# Fitting a minibinder to a bacterial cytochrome c

How do you hold on to a surface that mixes positive charge, greasy patches and exposed backbone? This site on cytochrome c from a Gemmatimonadales bacterium has all three. Arginines offer charged tips on flexible stems, nonpolar side chains favor burial, and backbone groups need well-aimed hydrogen bonds to repay the loss of water.

Target sequence: MRWAVFPCLLALAAAPMQRAAAQAGGAAPKVTEQEYEGWRQYSVHCARCHGQDVLGNPVAANLLESVAPGGPAAEKEVFLKVVQQGRPPRGMPAFAGTMTPAQMEATYAYVRGRAEKRVPAGRPQRPGA

The starting design is a 63-residue minibinder with two helices: GPSEEEIKKYLAAIKEMIEIYDKLYAEASKKAKENGEDFEEQIEKANKKHNKAVKKLAKKYGL

A model of the two together, with the target as the first chain:
Amino acid sequence: MRWAVFPCLLALAAAPMQRAAAQAGGAAPKVTEQEYEGWRQYSVHCARCHGQDVLGNPVAANLLESVAPGGPAAEKEVFLKVVQQGRPPRGMPAFAGTMTPAQMEATYAYVRGRAEKRVPAGRPQRPGA
Amino acid sequence: GPSEEEIKKYLAAIKEMIEIYDKLYAEASKKAKENGEDFEEQIEKANKKHNKAVKKLAKKYGL
Repeated sequence: MRWAVFPCLLALAAAPMQRAAAQAGGAAPKVTEQEYEGWRQYSVHCARCHGQDVLGNPVAANLLESVAPGGPAAEKEVFLKVVQQGRPPRGMPAFAGTMTPAQMEATYAYVRGRAEKRVPAGRPQRPGA
Repeated sequence: GPSEEEIKKYLAAIKEMIEIYDKLYAEASKKAKENGEDFEEQIEKANKKHNKAVKKLAKKYGL
């Protein structure tokens, strides 16, 4: 069923998620272990330029747009390559000497989860906490 | 493409944004170590402060 694998348009109808994330009464949603580690790695290494919770800012690329279908990092392999090598002429450093491959994979999982609306904004709840 | 002056402005904004973050991250890391506070909580607070600072910085650079 190929039509069932195009979730990108359904993400625009996620208005309740904004309201629920902000006003849901305190419990952060649970994510996978990899997504939680991704949030940690993103917060330490990526948020400094790309904005808290992958929300973007006026200065650096909006990663939700970058990983969206048709975006310049829509494919996982492209995303990981950009994180490994950076884009130094554009002000993005290489992370190959700073992050392990597993940490880069976790970061991708978090950013993808944010883009697919599986992981709402805010600090996620650690699984098993 | 963007002019040389626009590129310089953009790179200067990125540099200042990183400098602000590095100070906030150092403070968050110190609080977590010295006070026994949750590191994830302290980095989340640092990121919120940084986001506000970046909005002001963007206005400063006309971004």

All structures and outcomes here are computed, not measured in an assay. Each mutant is made from the best design so far, the baseline, and compared with it.

## 1. Y10Q/E44M

Q: What happens with glutamine in the binder's first helix and methionine in its second?

A: The mutant ranks better and becomes the baseline. The start has no reliable placement on the target. Now Q10 hydrogen-bonds to target R90 and the backbone of V59, while M44 lies against target W39 and R123. Methionine plausibly suits an aromatic ring and an arginine stem, but either mutation could be responsible.

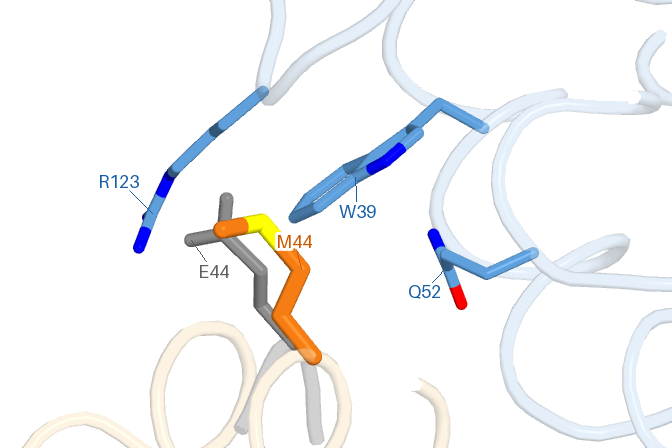
E44M near target W39, Q52 and R123, with the old side chain gray, the new one orange and target residues blue. Here and below, any dashes link polar atoms that lie close in one sampled model; the discussion ignores those that don't recur across predictions.

## 2. L57I

Q: Does swapping leucine for its isomer in helix 2 matter?

A: Predicted binding is improved, so I57 stays. Neither residue touches the target consistently. Elsewhere, binder I7 and I14 gain contact with target R90 and V59, while binder E41 loses its salt bridge to R123. The effect may be indirect, through how the helices sit together.

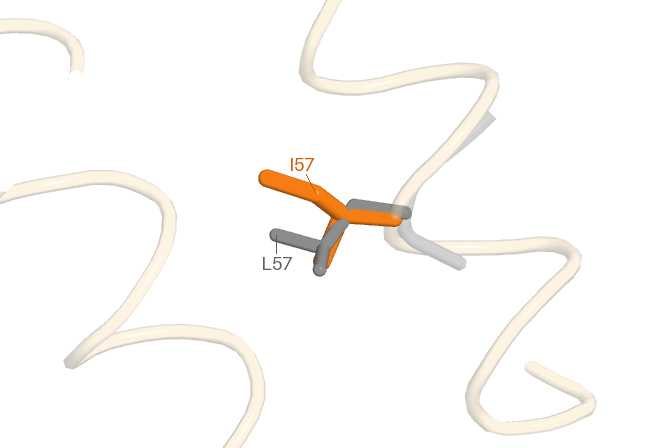
L57I, with no target residue close enough to be drawn.

## 3. Q10W/E40Y

Q: How do aromatic rings fare at two polar positions?

A: They rank worse, and the baseline stands. W10 rests against target R90 without glutamine's hydrogen bond. Y40, in helix 2, keeps glutamate's contact with target W39 and R40, but replaces the salt bridge to R40 with a hydrogen bond. Losing that charge pairing may hurt, though the two mutations cannot be separated.

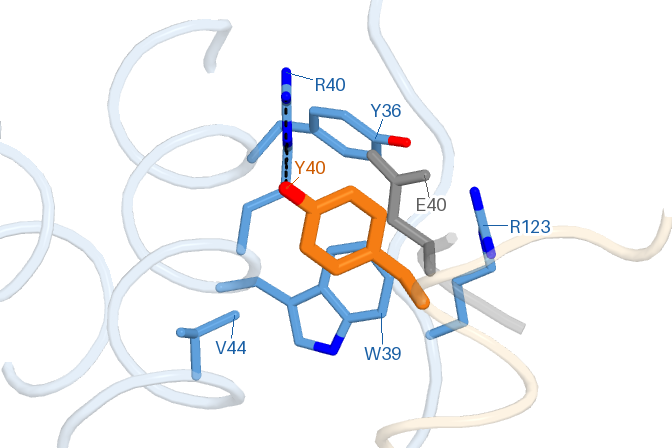
E40Y among target Y36, W39, R40, V44 and R123.

## 4. I7W

Q: What does tryptophan do early in helix 1?

A: It brings a predicted loss and is dropped. I7 leans on target R90; W7 also reaches P89 and hydrogen-bonds to its backbone. Meanwhile, binder Q10 loses its bond to R90. The large ring may disturb the fit around this arginine, despite touching more of the target.

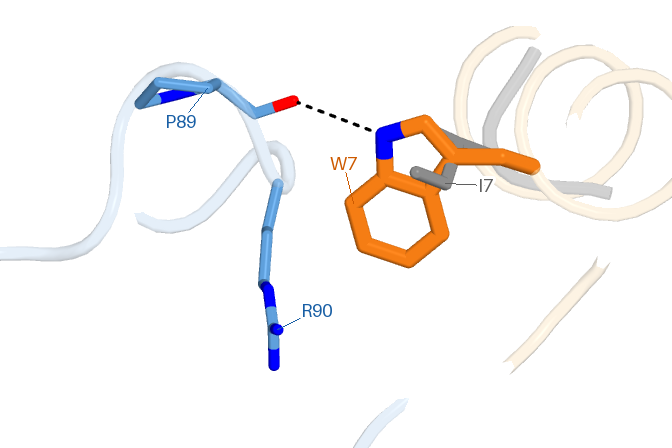
I7W beside target P89 and R90.

## 5. A58L

Q: What about a larger nonpolar residue late in helix 2?

A: Predicted binding is unchanged, so A58 remains. Both side chains touch target P58, while binder I7, M17 and V54 lose contacts with target R90, C49 and N57. The extra carbons seem to buy nothing overall.

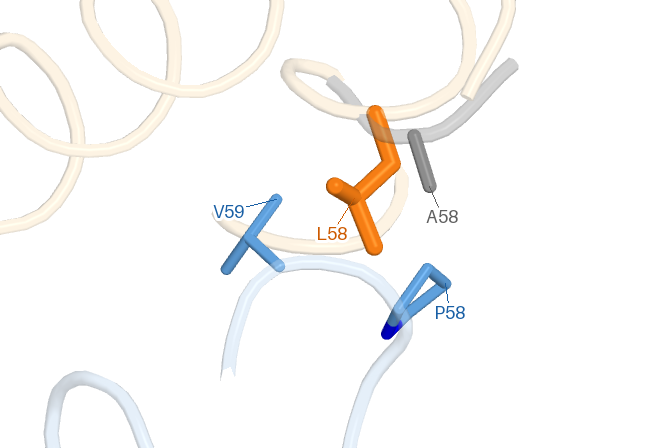
A58L beside target P58 and V59.

## 6. P2R

Q: What follows from a positive charge in the binder's opening loop?

A: The mutant ranks about level and is not kept. P2 only grazes target R90, and R2 puts a like charge near it. Binder Q10 loses its bond to R90, while E41 regains its salt bridge to R123. A mobile terminal arginine may be able to escape much of the repulsion.

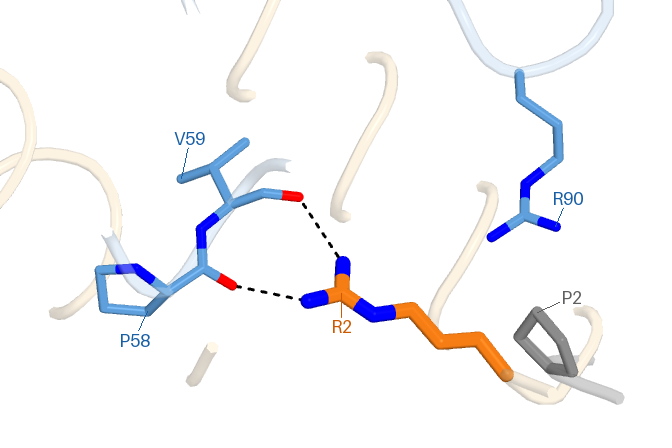
P2R with target P58, V59 and R90.

## 7. E41D/N51D

Q: How does the design respond to two aspartates in helix 2?

A: With a large predicted gain, and both join the baseline. E41 only brushes target R123, whereas the shorter D41 forms a salt bridge with it. N51 has no consistent partner, whereas D51 hydrogen-bonds to the backbone of target Q52. Short acidic side chains plausibly suit this arginine-rich site, but neither is tested alone.

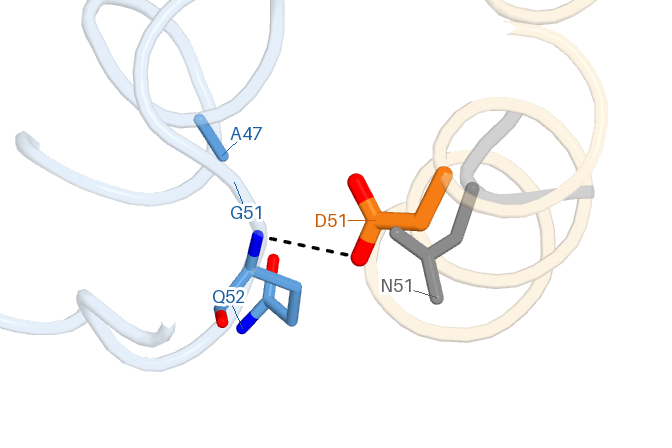
N51D near target A47, G51 and Q52.

## 8. H50Q

Q: What changes when glutamine replaces histidine in helix 2?

A: The design ranks better, and Q50 is carried forward. Both residues lie along target R48 and hydrogen-bond to its backbone. The differences appear elsewhere: binder Y21 gains bonds to the backbone of target S43 and V44, and F39 regains contact with V44, though binder M44 and N47 lose contacts. Flexible glutamine may let the helices settle more comfortably.

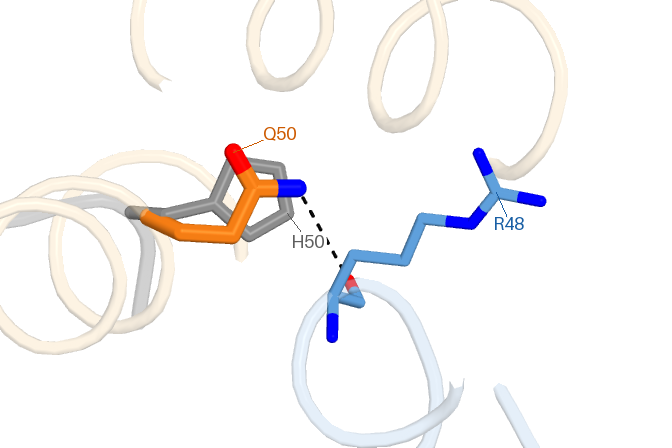
H50Q beside target R48.

## 9. V54Q

Q: And glutamine one turn further along?

A: Predicted binding is sharply reduced, so V54 stays. Valine sits against target N57; glutamine adds hydrogen bonds to N57 and the backbone of R48. However, binder D51 loses its bond to target Q52, and A13 and L63 lose touch with V59. The longer side chain may push its neighbors out of place.

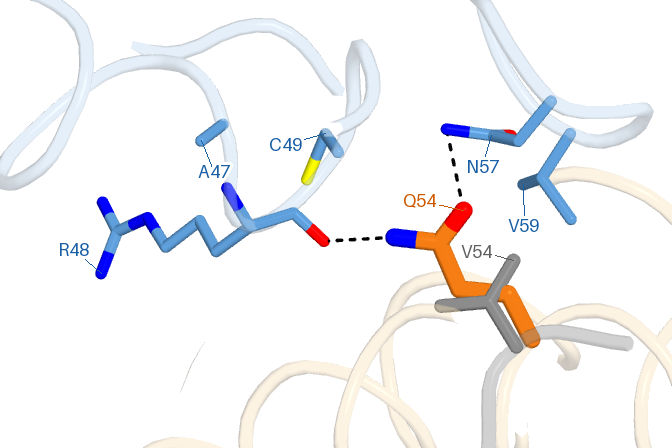
V54Q among target A47, R48, C49, N57 and V59.

## 10. Q10Y

Q: What if position 10 returns to its original tyrosine?

A: The ranking barely moves, and Q10 is retained. Tyrosine trades the hydrogen bond to target R90 for contact with V59. Binder Y21 loses its backbone bonds, while M44 and N47 gain contacts with target Q52. Glutamine therefore looks dispensable in this baseline, which hints that M44 mattered more in the first mutant.

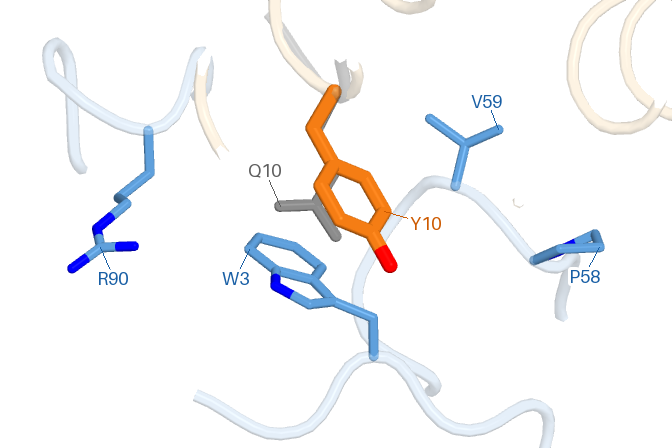
Q10Y with target W3, P58, V59 and R90.

## 11. L11H/Y25F

Q: How do histidine and phenylalanine fare together in helix 1?

A: The pair ranks worse and is set aside. L11 rests on target R90, whereas H11 touches G91 and hydrogen-bonds to the backbone of P89. Position 25 only skims target V44, with or without its hydroxyl. Losing leucine's nonpolar contact is a possible cause, but Y25F may contribute.

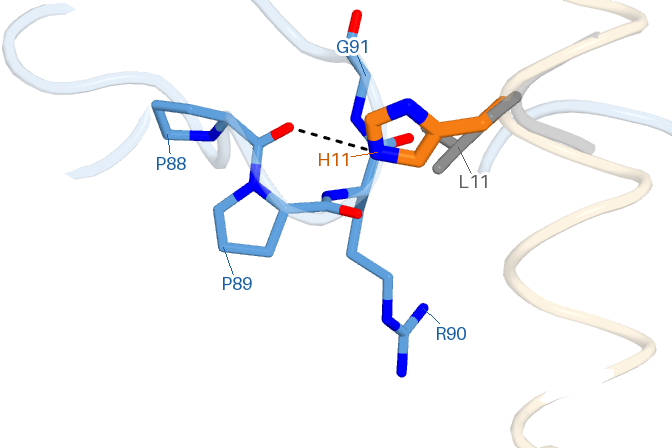
L11H beside target P88, P89, R90 and G91.

## 12. V54T

Q: What does a polar residue of valine's shape do at position 54?

A: There is no appreciable predicted change, and valine stays. Threonine keeps the contact with target N57. Binder Y21 loses its backbone bonds and F39 leaves target V44, at no evident net cost. Set beside glutamine, this suggests that shape matters more here than polarity.

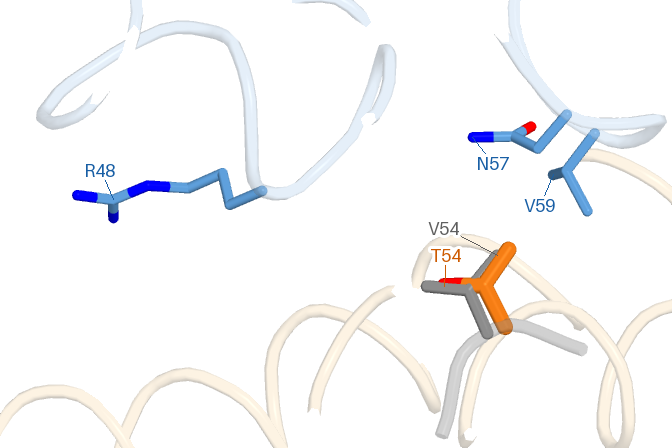
V54T near target R48, N57 and V59.

## 13. F39P

Q: What is the effect of proline near the start of helix 2?

A: A predicted loss, so F39 remains. Phenylalanine covers target V44, while proline makes no lasting contact, and binder Y21 again loses its bonds. V54T sheds those same contacts without penalty, so proline's rigid backbone or the missing ring's support within the binder may matter more.

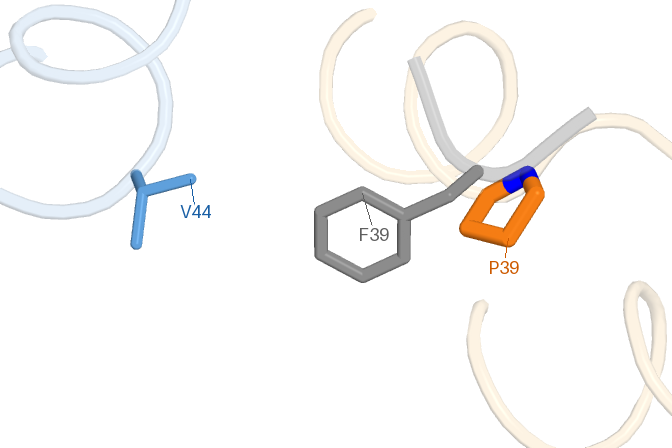
F39P near target V44.

## 14. L11W/M17L

Q: What comes of exchanging two nonpolar residues in helix 1?

A: The mutant ranks far worse and is discarded. W11 gives up leucine's contact with target R90, instead touching P89 and G91 and hydrogen-bonding to the backbone of P88. L17 keeps methionine's contact with target V59 but no longer reaches C49. Both tested replacements for L11 leave R90 and accompany losses, though each comes with a second mutation.

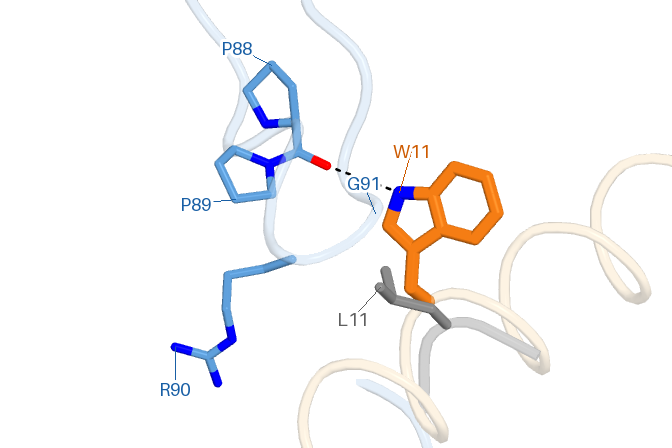
L11W beside target P88, P89, R90 and G91.

## 15. A58V

Q: How does a branched residue compare with alanine at position 58?

A: It ranks much the same, leaving the baseline as it is. Valine touches target P58 just as alanine does, while binder L63 loses contact with V59. Together with A58L, this suggests a position that tolerates nonpolar bulk without rewarding it.

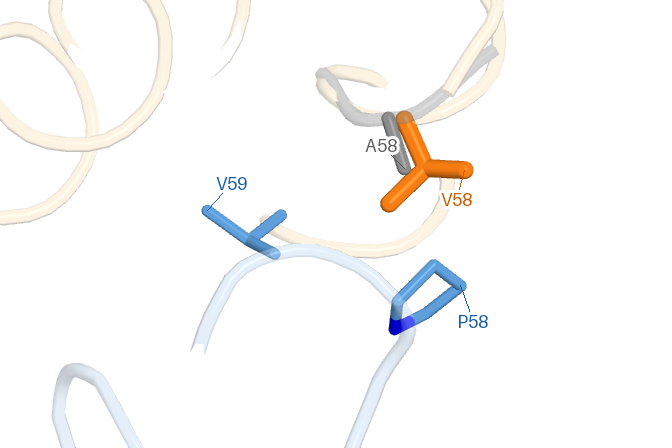
A58V beside target P58 and V59.

## 16. V54L

Q: What does one more carbon do at position 54?

A: Predicted binding is greatly reduced, and the mutation is dropped. Leucine still meets target N57, and the contacts lost, at binder Y21 and F39, match those lost with threonine, so they don't explain the drop. Since glutamine and leucine both extend beyond valine and threonine, limited room is the likeliest inference.

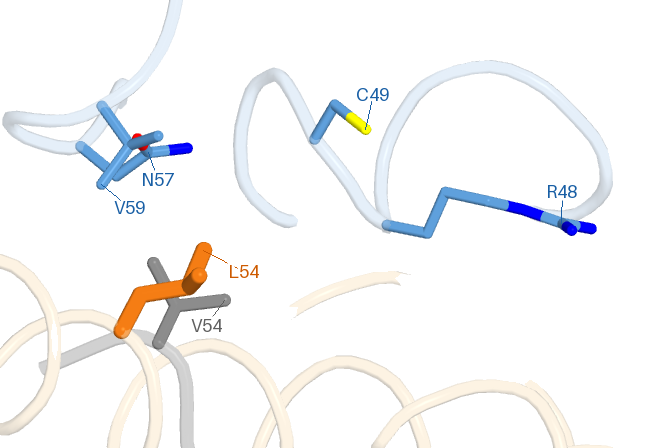
V54L among target R48, C49, N57 and V59.

## The final design

The best design is mutant 8, carrying Y10Q/E41D/E44M/H50Q/N51D/L57I. It ranks far better than the start, and its interface is confidently predicted.

Final sequence: GPSEEEIKKQLAAIKEMIEIYDKLYAEASKKAKENGEDFEDQIMKANKKQDKAVKKIAKKYGL

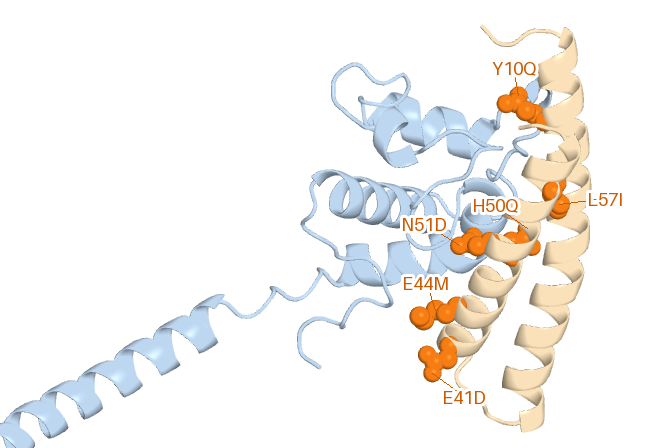
The final complex, with the target pale blue, the binder pale orange and side chains that differ from the start as orange spheres.

## What this target wants

Along helix 1, the predictions favor medium-sized nonpolar side chains: binder I7 and L11 against target R90, I14 against V59, and M17 reaching C49 and V59. Position 10 accepts glutamine or tyrosine.

In and just before helix 2, they favor acids facing arginines: binder E40 with target R40, and D38 and D41 with R123. Nonpolar F39 and M44 cover target V44 and W39. Polar N47, Q50 and D51 bond to the backbone of target S43, R48 and Q52. Several of these roles rest on paired mutations or on the modelled structure alone.

Against target N57, binder position 54 fares best with something short and branched, valine or threonine. Isoleucine is favored over leucine at 57, while alanine is enough at 58.

The predictions argue against longer side chains at 54, tryptophan at 7, proline at 39 and, less certainly, rings at 11 and 40. Above all, a new hydrogen bond does not guarantee a predicted gain: the side chain making it also has to fit.